# Side-chain changes in a minibinder against Acb1

The target was the anti-CBASS protein Acb1 from Sulfitobacter litoralis, or possibly one domain of it: MKMQSLYIKRPLAPSDNDMIVDMMARFDFECEVDLHLTLIYSKREVDWSLPVFQAMEAPLEIVPQDLAFDRFGPHLVLTMRCPEIEARHRALVAAGAHFAFPEFNAHISLGLDPEGAVQDYPDLSGITGLQFEGEVRGLANKAESKVKPPEDEPEMT

The starting design was a 71-residue minibinder: QRLTRRERRIQRYKEYRKELIRRFYRAKANGDKALARIILYYLYYLEEQFADDDDDDDDDGIDIDKLLDDL

Modelled complex:
């Protein structure tokens, strides 16, 4: 039994990553590096030995439905509907991964735009497919185990 | 001399995390539980975005899961 937090994501394939980055650059928005779609971010621990929590190594090509720009607070995102992605997320939650939101919104975070500087969005109608790399599994909480000396309270300046 | 791109990203994360936490407590103090919950979701997305920055000690003591459970 290997109980750990669970962060599973699919990086966008390089060609689609570059296409979206270039598209957004024409609208004066600098995207995050390494665009990806998150399947699950669970700080509660799961048994990593279970088959459902293994990363699916095969790439995935999807046909995104209702592809749109949206904002999750300071985050500029591309949202979509995709039965394959939604089913994968549901299987992870059903097997014990924690999901704090009322519903799963498949999305790619493009970056932070808290002031809403981007007012006009590129046309998405030419995007009829998206290719993702295989899943990458990691920790949702990367707090390292550290041996710390006993601490005196620090003085505030 | 100048901050790297990674260091600037981490600095922006810390600034926005502090701002969102402040807005959360203001919403909670105003009794606006719906807004408080939405702000916690935005904080969750922010942590997710920076989950791979494994050398970043975030020592503000804020546990978003606990805040959601307590709300």
């Amino acid at each position: 039994m290997k109980m750990q937090s669970l962060y599973i994501k699919r990086p966008l394939a390089p060609s689609d990553n570059d296409m979206i980055v270039d598209m957004m650059a024409r609208f004066d928005f600098e995207c995050e590096v390494d665009l990806h779609l998150t399947l699950i971010y669970s700080k509660r621990e799961v048994d990593w030995s279970l088959p459902v929590f293994q990363a699916m190594e095969a790439p995935l090509e999807i046909v995104p439905q209702d592809l749109a720009f949206d904002r999750f607070g300071p985050h500029l995102v591309l949202t979509m509907r995709c039965p394959e992605i939604e089913a994968r997320h549901r299987a992870l939650v059903a097997a014990g991964a924690h999901f704090a939101f009322p519903e799963f919104n498949a999305h790619i975070s493009l970056g932070l735009d808290p002031e809403g500087a981007v007012q006009d969005y590129p046309d998405l109608s030419g995007i009829t497919g998206l290719q993702f790399e295989g899943e990458v599994r990691g920790l949702a909480n990367k707090a390292e185990s550290k041996v710390k000396p006993p601490e005196d309270e620090p003085e505030m300046t | 001399q100048r901050l790297t791109r990674r260091e600037r990203r981490i600095q922006r994360y810390k600034e926005y995390r502090k701002e969102l936490i402040r807005r959360f407590y203001r919403a909670k103090a105003n009794g606006d539980k719906a807004l408080a919950r939405i702000i916690l979701y935005y904080l969750y997305y922010l942590e997710e975005q920076f989950a791979d920055d494994d050398d970043d000690d975030d020592d503000d003591g804020i546990d978003i899961d606990k805040l959601l459970d307590d709300l």

The site was built from strands and loops of the target. Its aromatic residues included Y7, Y41, F72, H75, F101 and H107, with P74, L112 and P114 adding nonpolar surface and K9, E30, E32, K43 and R44 adding charge. The binder met it with three helices and an acidic loop. Every structure and binding effect described here was computed, and none was measured.

## 1. Y42M

Binder Y42, in helix 2, lay against target F72, G73 and P74 and made a backbone hydrogen bond to H75. With methionine there, the candidate ranked worse than the starting design, which remained the running best. Only the G73 contact survived, and binder L46 also lost target L112. A flexible chain probably covered this loop less well than a broad ring.

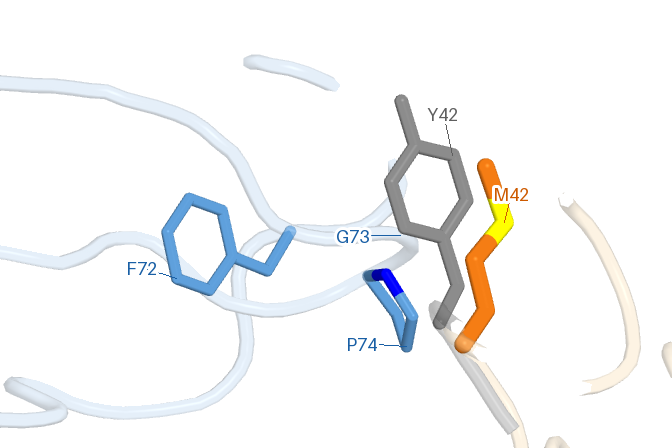
Y42M near target F72, G73 and P74, with the old side chain gray, the new one orange and target residues blue. Each close-up shows one of several predicted models, with close polar atoms joined by dashes; some don't hold up in repeat predictions, and the text doesn't count them.

## 2. R5K

In helix 1, binder R5 formed a salt bridge with target E30 and a hydrogen bond to the backbone of C31. Lysine left predicted binding essentially unchanged. It kept the salt bridge but not the hydrogen bond, which apparently mattered little.

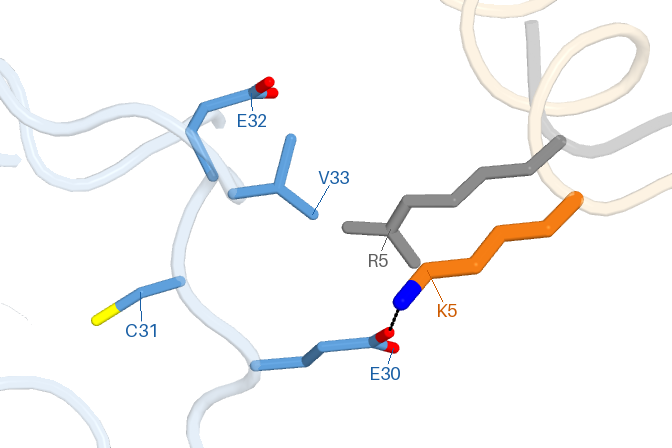
R5K beside target E30, C31, E32 and V33.

## 3. A51L and D52F

Binder A51, in helix 2, touched target Y7 and Y41, while D52, in the loop, paired with target K9. The candidate with both changes ranked about level with the running best. Both new side chains met target Y7, and leucine also reached A140. These contacts and new hydrogen bonds from binder E47 and E48 may have offset the lost salt bridge.

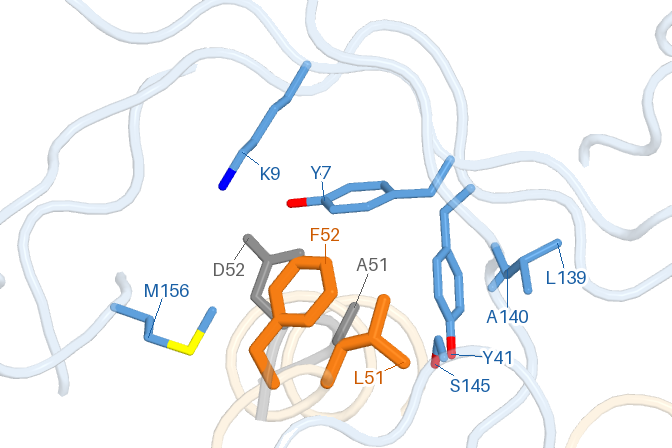
A51L and D52F near target Y7, K9, Y41 and A140.

## 4. R9K and A51K

Binder R9, in helix 1, formed a salt bridge with target E32, and A51 rested on target Y7 and Y41. With lysine at both positions, the modelled interface deteriorated. The salt bridge persisted, and binder K51 left target Y41 to reach L139 and A140. Binder Y42 lost its backbone hydrogen bond. A charge may have suited the nonpolar surroundings of position 51 poorly, but neither change was tested alone.

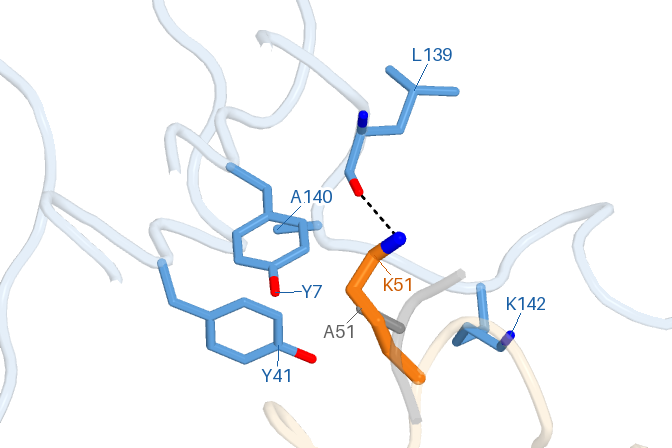
A51K among target Y7, Y41, L139 and A140.

## 5. D52E

Binder D52, the partner of target K9, was lengthened by one methylene group. The change was expected neither to help nor to hurt. Glutamate kept the salt bridge and also touched target Y7, suggesting that either acid could span the gap.

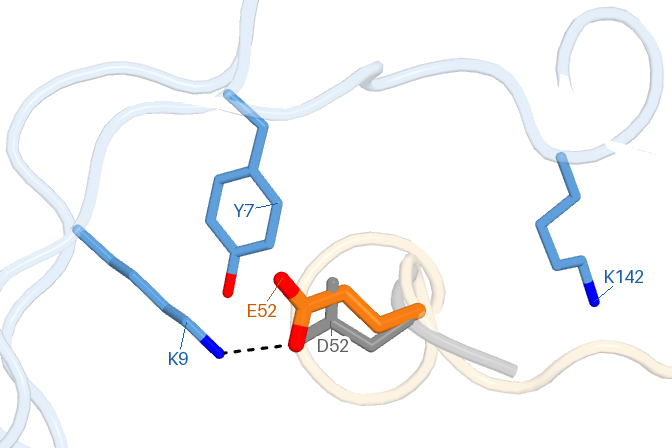
D52E with target Y7, K9 and K142.

## 6. Y45F and E48M

In helix 2, binder Y45 sat among target F72, H75, F101 and H107, while E48 touched target Y41 and hydrogen-bonded to T38. The double change performed like the running best in silico. Phenylalanine kept the tyrosine's contacts and added target V77, so the hydroxyl seemed dispensable. Methionine gave up target T38 but gained F101 and a backbone hydrogen bond to Y7, perhaps an even trade.

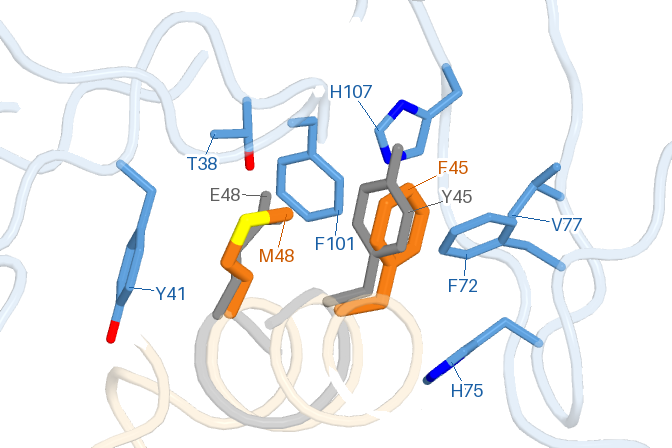
Y45F and E48M among target T38, Y41, F72, H75, V77, F101 and H107.

## 7. R9H

Histidine, shorter and usually neutral, replaced binder R9, which had paired with target E32. The ranking hardly moved. The binder shifted, histidine lay against target E32 and hydrogen-bonded to the C31 backbone, and binder R5 lost target E30. The two salt bridges were apparently replaceable.

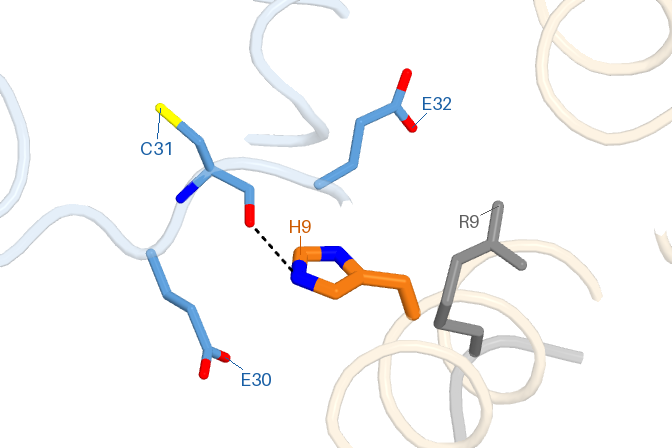
R9H beside target E30, C31 and E32.

## 8. Y45I and E48Q

Binder Y45 contacted target F72, H75, F101 and H107, and E48 contacted target T38 and Y41. This pair of changes was predicted to improve binding, and the candidate became the running best.

Isoleucine retained target F72, H75 and H107. Glutamine kept the hydrogen bond to target T38 and gained a backbone one to Y7. Nearby, binder Y41 reached target F72, while binder Y44 gained target F99 and a hydrogen bond to the backbone of target Y41. A smaller side chain at 45 may have let its neighbours settle, and a neutral amide may have been easier to bury than an acid. The credit could not be divided between them.

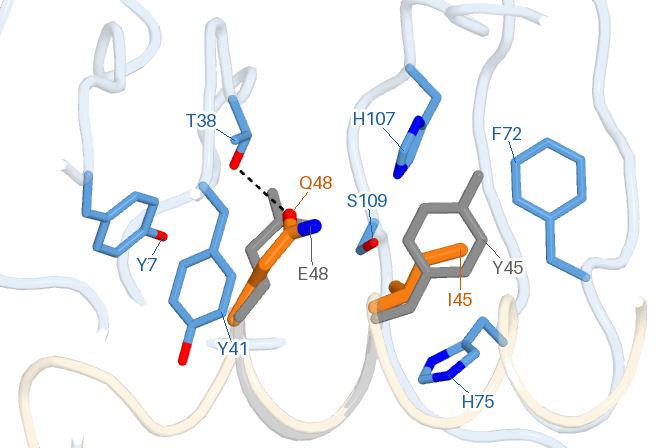
Y45I and E48Q among target Y7, T38, Y41, F72, H75 and H107.

## 9. Y16M and Q49S

Binder Y16, in helix 1, leaned on target L112 and P114, whereas Q49, in helix 2, only grazed target E32, H36 and S109. Together the changes left the modelled interface about as good as before. Methionine traded target L112 for P74, and serine hydrogen-bonded to target H75. Binder Y42 lost P74 and its own bond to H75, so gains and losses may have cancelled.

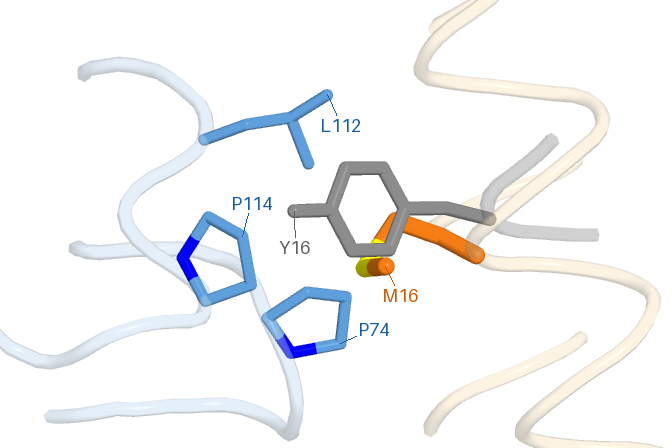
Y16M near target P74, L112 and P114.

## 10. D54V

Binder D54, in the loop, only brushed target K142. Valine had no appreciable predicted effect. Its contact was just as faint, so the acid had probably contributed little.

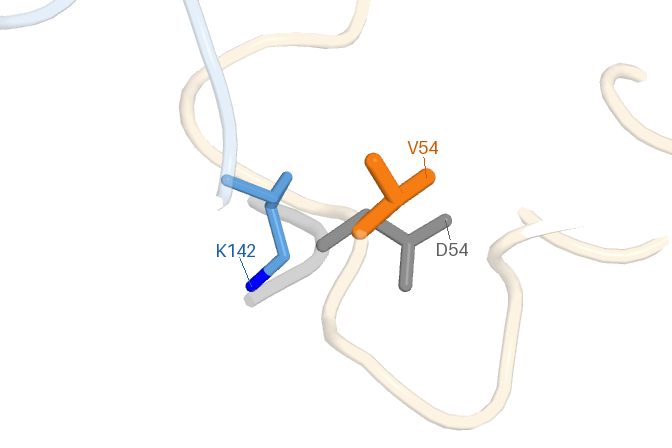
D54V beside target K142.

## 11. Y41L and D55W

Binder Y41, in helix 2, contacted target F72 and F101, while D55, in the loop, had no stable partner. This candidate underperformed in silico. Leucine held only target F101, and tryptophan scarcely reached K142. The binder shifted, and its Y44 lost target F99. Removing the ring at 41 was a plausible cause, though the tryptophan could have contributed.

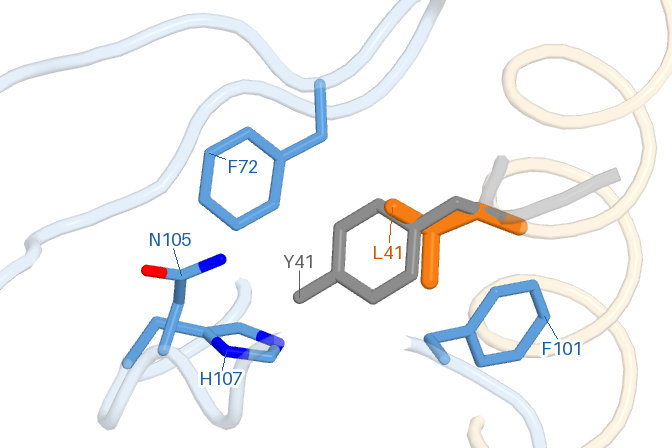
Y41L near target F72, F101, N105 and H107.

## 12. R6S and I45P

Binder R6, in helix 1, made no lasting target contact, and I45 nestled against target F72, H75 and H107. The candidate ranked far worse. Serine found no partner, proline lost target H107, and the binder moved, breaking backbone-mediated hydrogen bonds made by its Y44 and Q48. Proline lacks the amide hydrogen that a helix needs, so distortion of helix 2 was the likeliest explanation, although R6S was not tested separately.

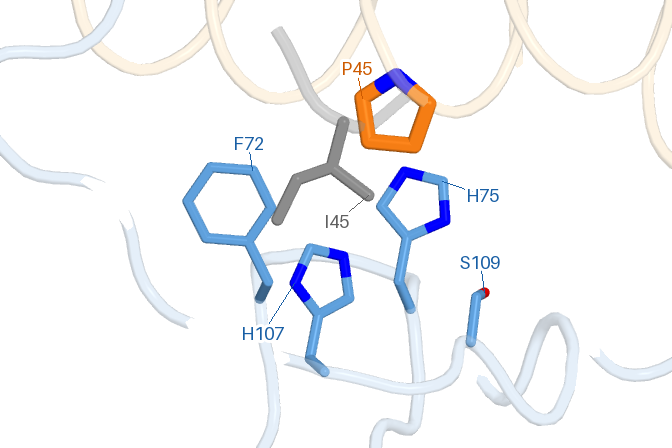
I45P among target F72, H75, H107 and S109.

## 13. D56E

Binder D56, in the loop, had no consistent contact with the target. Predicted binding stayed much the same with glutamate, which preserved the charge and likewise found no partner.

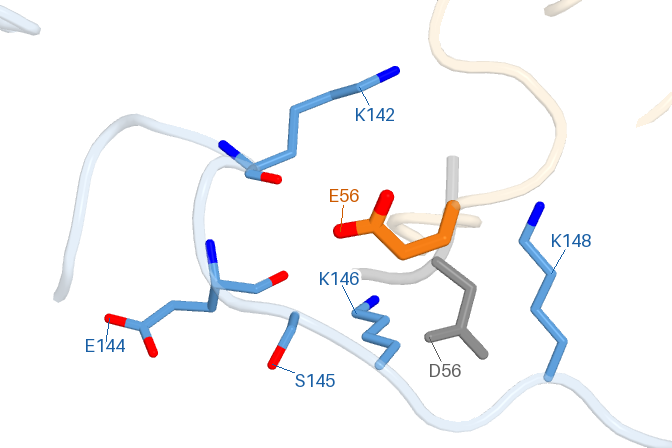
D56E with target K142, E144, S145, K146 and K148.

## 14. Y41V and Y44V

Binder Y41 touched target F72 and F101. One turn along, binder Y44 touched target Y41, F99 and F101 and hydrogen-bonded to the target backbone. With two valines, the modelled interface deteriorated sharply. Binder V41 kept only target F101, binder V44 kept only target Y41, and the binder shifted, costing helix 3 its contacts with target H98 and F101. Valine was probably too short to span these aromatic residues, and it also favors helices poorly.

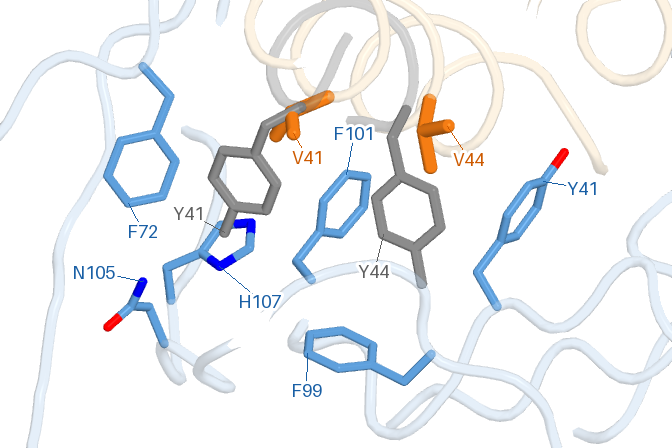
Y41V and Y44V near target Y41, F72, F99 and F101.

## 15. D52E

Binder D52, still paired with target K9, was changed to glutamate in the current running best. The candidate ranked about the same. As before, the salt bridge held, and an added contact with target Y7 brought no evident benefit.

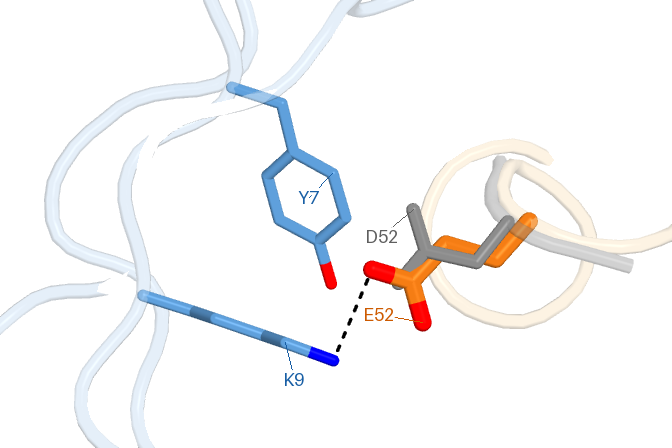
D52E beside target Y7 and K9.

## 16. Y41Q and Y42F

Binder Y41 lay against target F72 and F101, and Y42 covered target F72, G73 and P74, with a backbone hydrogen bond to H75. The pair was predicted to impair binding. Phenylalanine preserved all the contacts at 42, whereas glutamine lost target F72 and binder Y44 lost target F99. This pointed toward position 41, where leucine and valine had also lost F72, though always alongside another change.

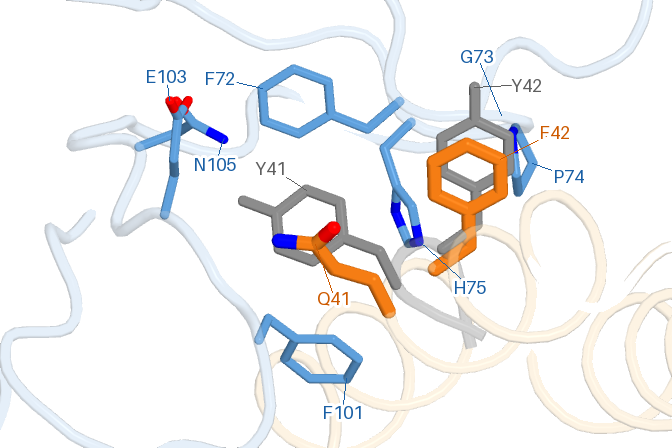
Y41Q and Y42F near target F72, G73, P74, H75 and F101.

## 17. Y16M

Binder Y16, which rested on target L112 and P114, was this time changed alone. The candidate outperformed the running best in silico and took its place. Methionine kept both contacts and added target P74, probably because a flexible nonpolar chain could fit among the leucine and prolines. The comparison with candidate 9 suggested that Q49S had masked this benefit.

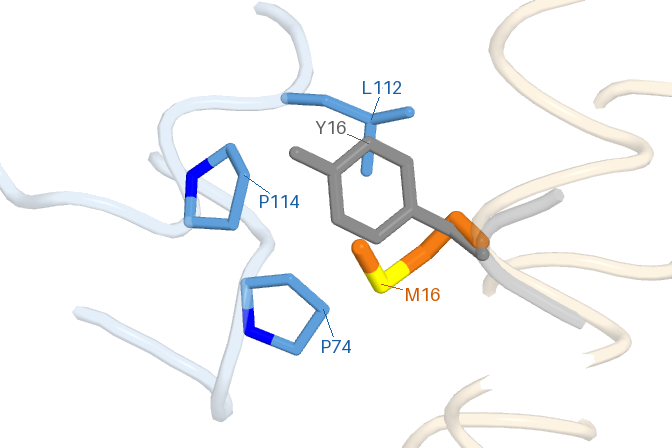
Y16M among target P74, L112 and P114.

## 18. D56E

Binder D56, still without a stable partner, was again replaced by glutamate. No real effect on binding was expected. The longer acid also made no lasting contact with the target.

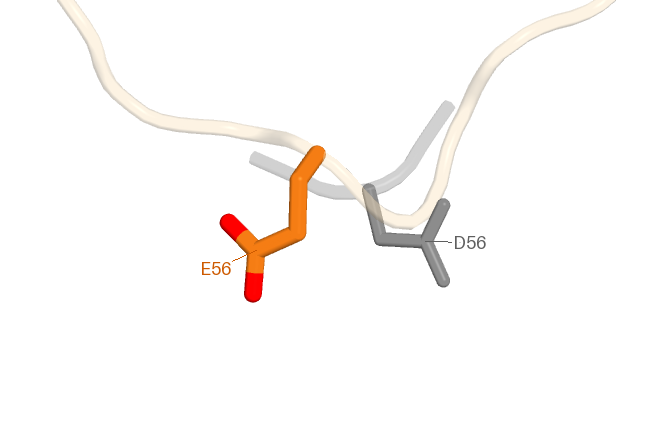
D56E, with no target residue close enough to be drawn.

## 19. D52E

Glutamate once more replaced binder D52, the partner of target K9. The candidate ranked on a par with the running best and was not kept. The salt bridge held, while the binder shifted and its D69 lost target R44, apparently at little cost.

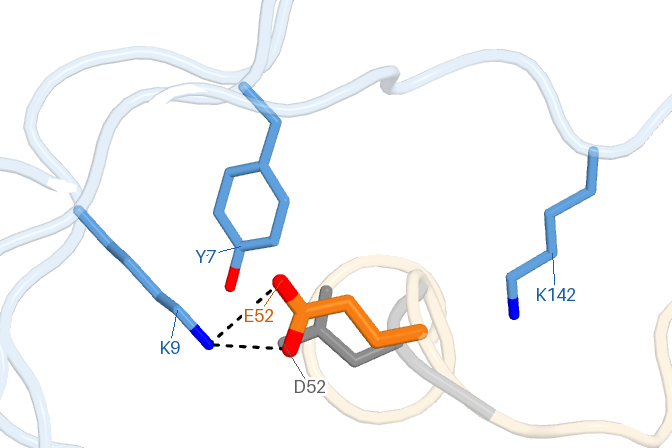
D52E near target Y7, K9 and K142.

## The final design

Candidate 17, carrying Y16M, Y45I and E48Q, was the best overall: QRLTRRERRIQRYKEMRKELIRRFYRAKANGDKALARIILYYLYILEQQFADDDDDDDDDGIDIDKLLDDL

It ranked far better than the starting design, and its interface was predicted with confidence.

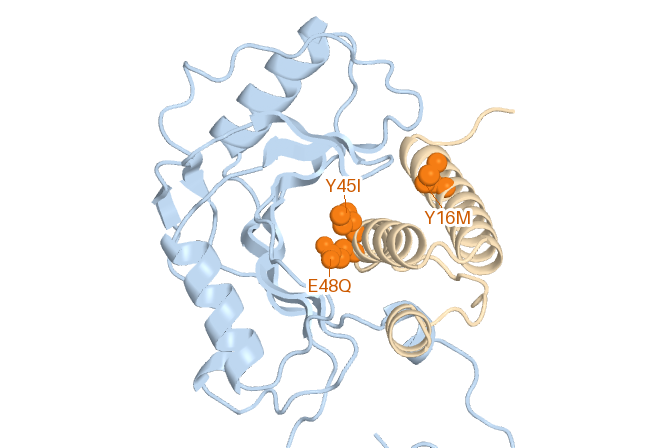
The whole final complex, with the target pale blue, the binder pale orange and the side chains that differ from the start as orange spheres.

## What the predictions favored

Helix 2 carried the core of the modelled interface. The predictions favored large aromatic side chains at binder positions 41 and 44, against target Y41, F72, F99 and F101, and a ring at 42, over target F72, G73 and P74. They preferred isoleucine at 45, beside target F72 and H75, together with glutamine at 48, hydrogen-bonded to target T38. In helix 1, they favored methionine at 16, against target P74, L112 and P114.

Binder positions 5, 9, 52, 54 and 56 tolerated substitution without a predicted gain. The predictions argued against methionine at 42 and, from paired changes only, against proline at 45, smaller non-aromatic residues at 41 and 44, serine at 49 alongside M16, and lysines at both 9 and 51.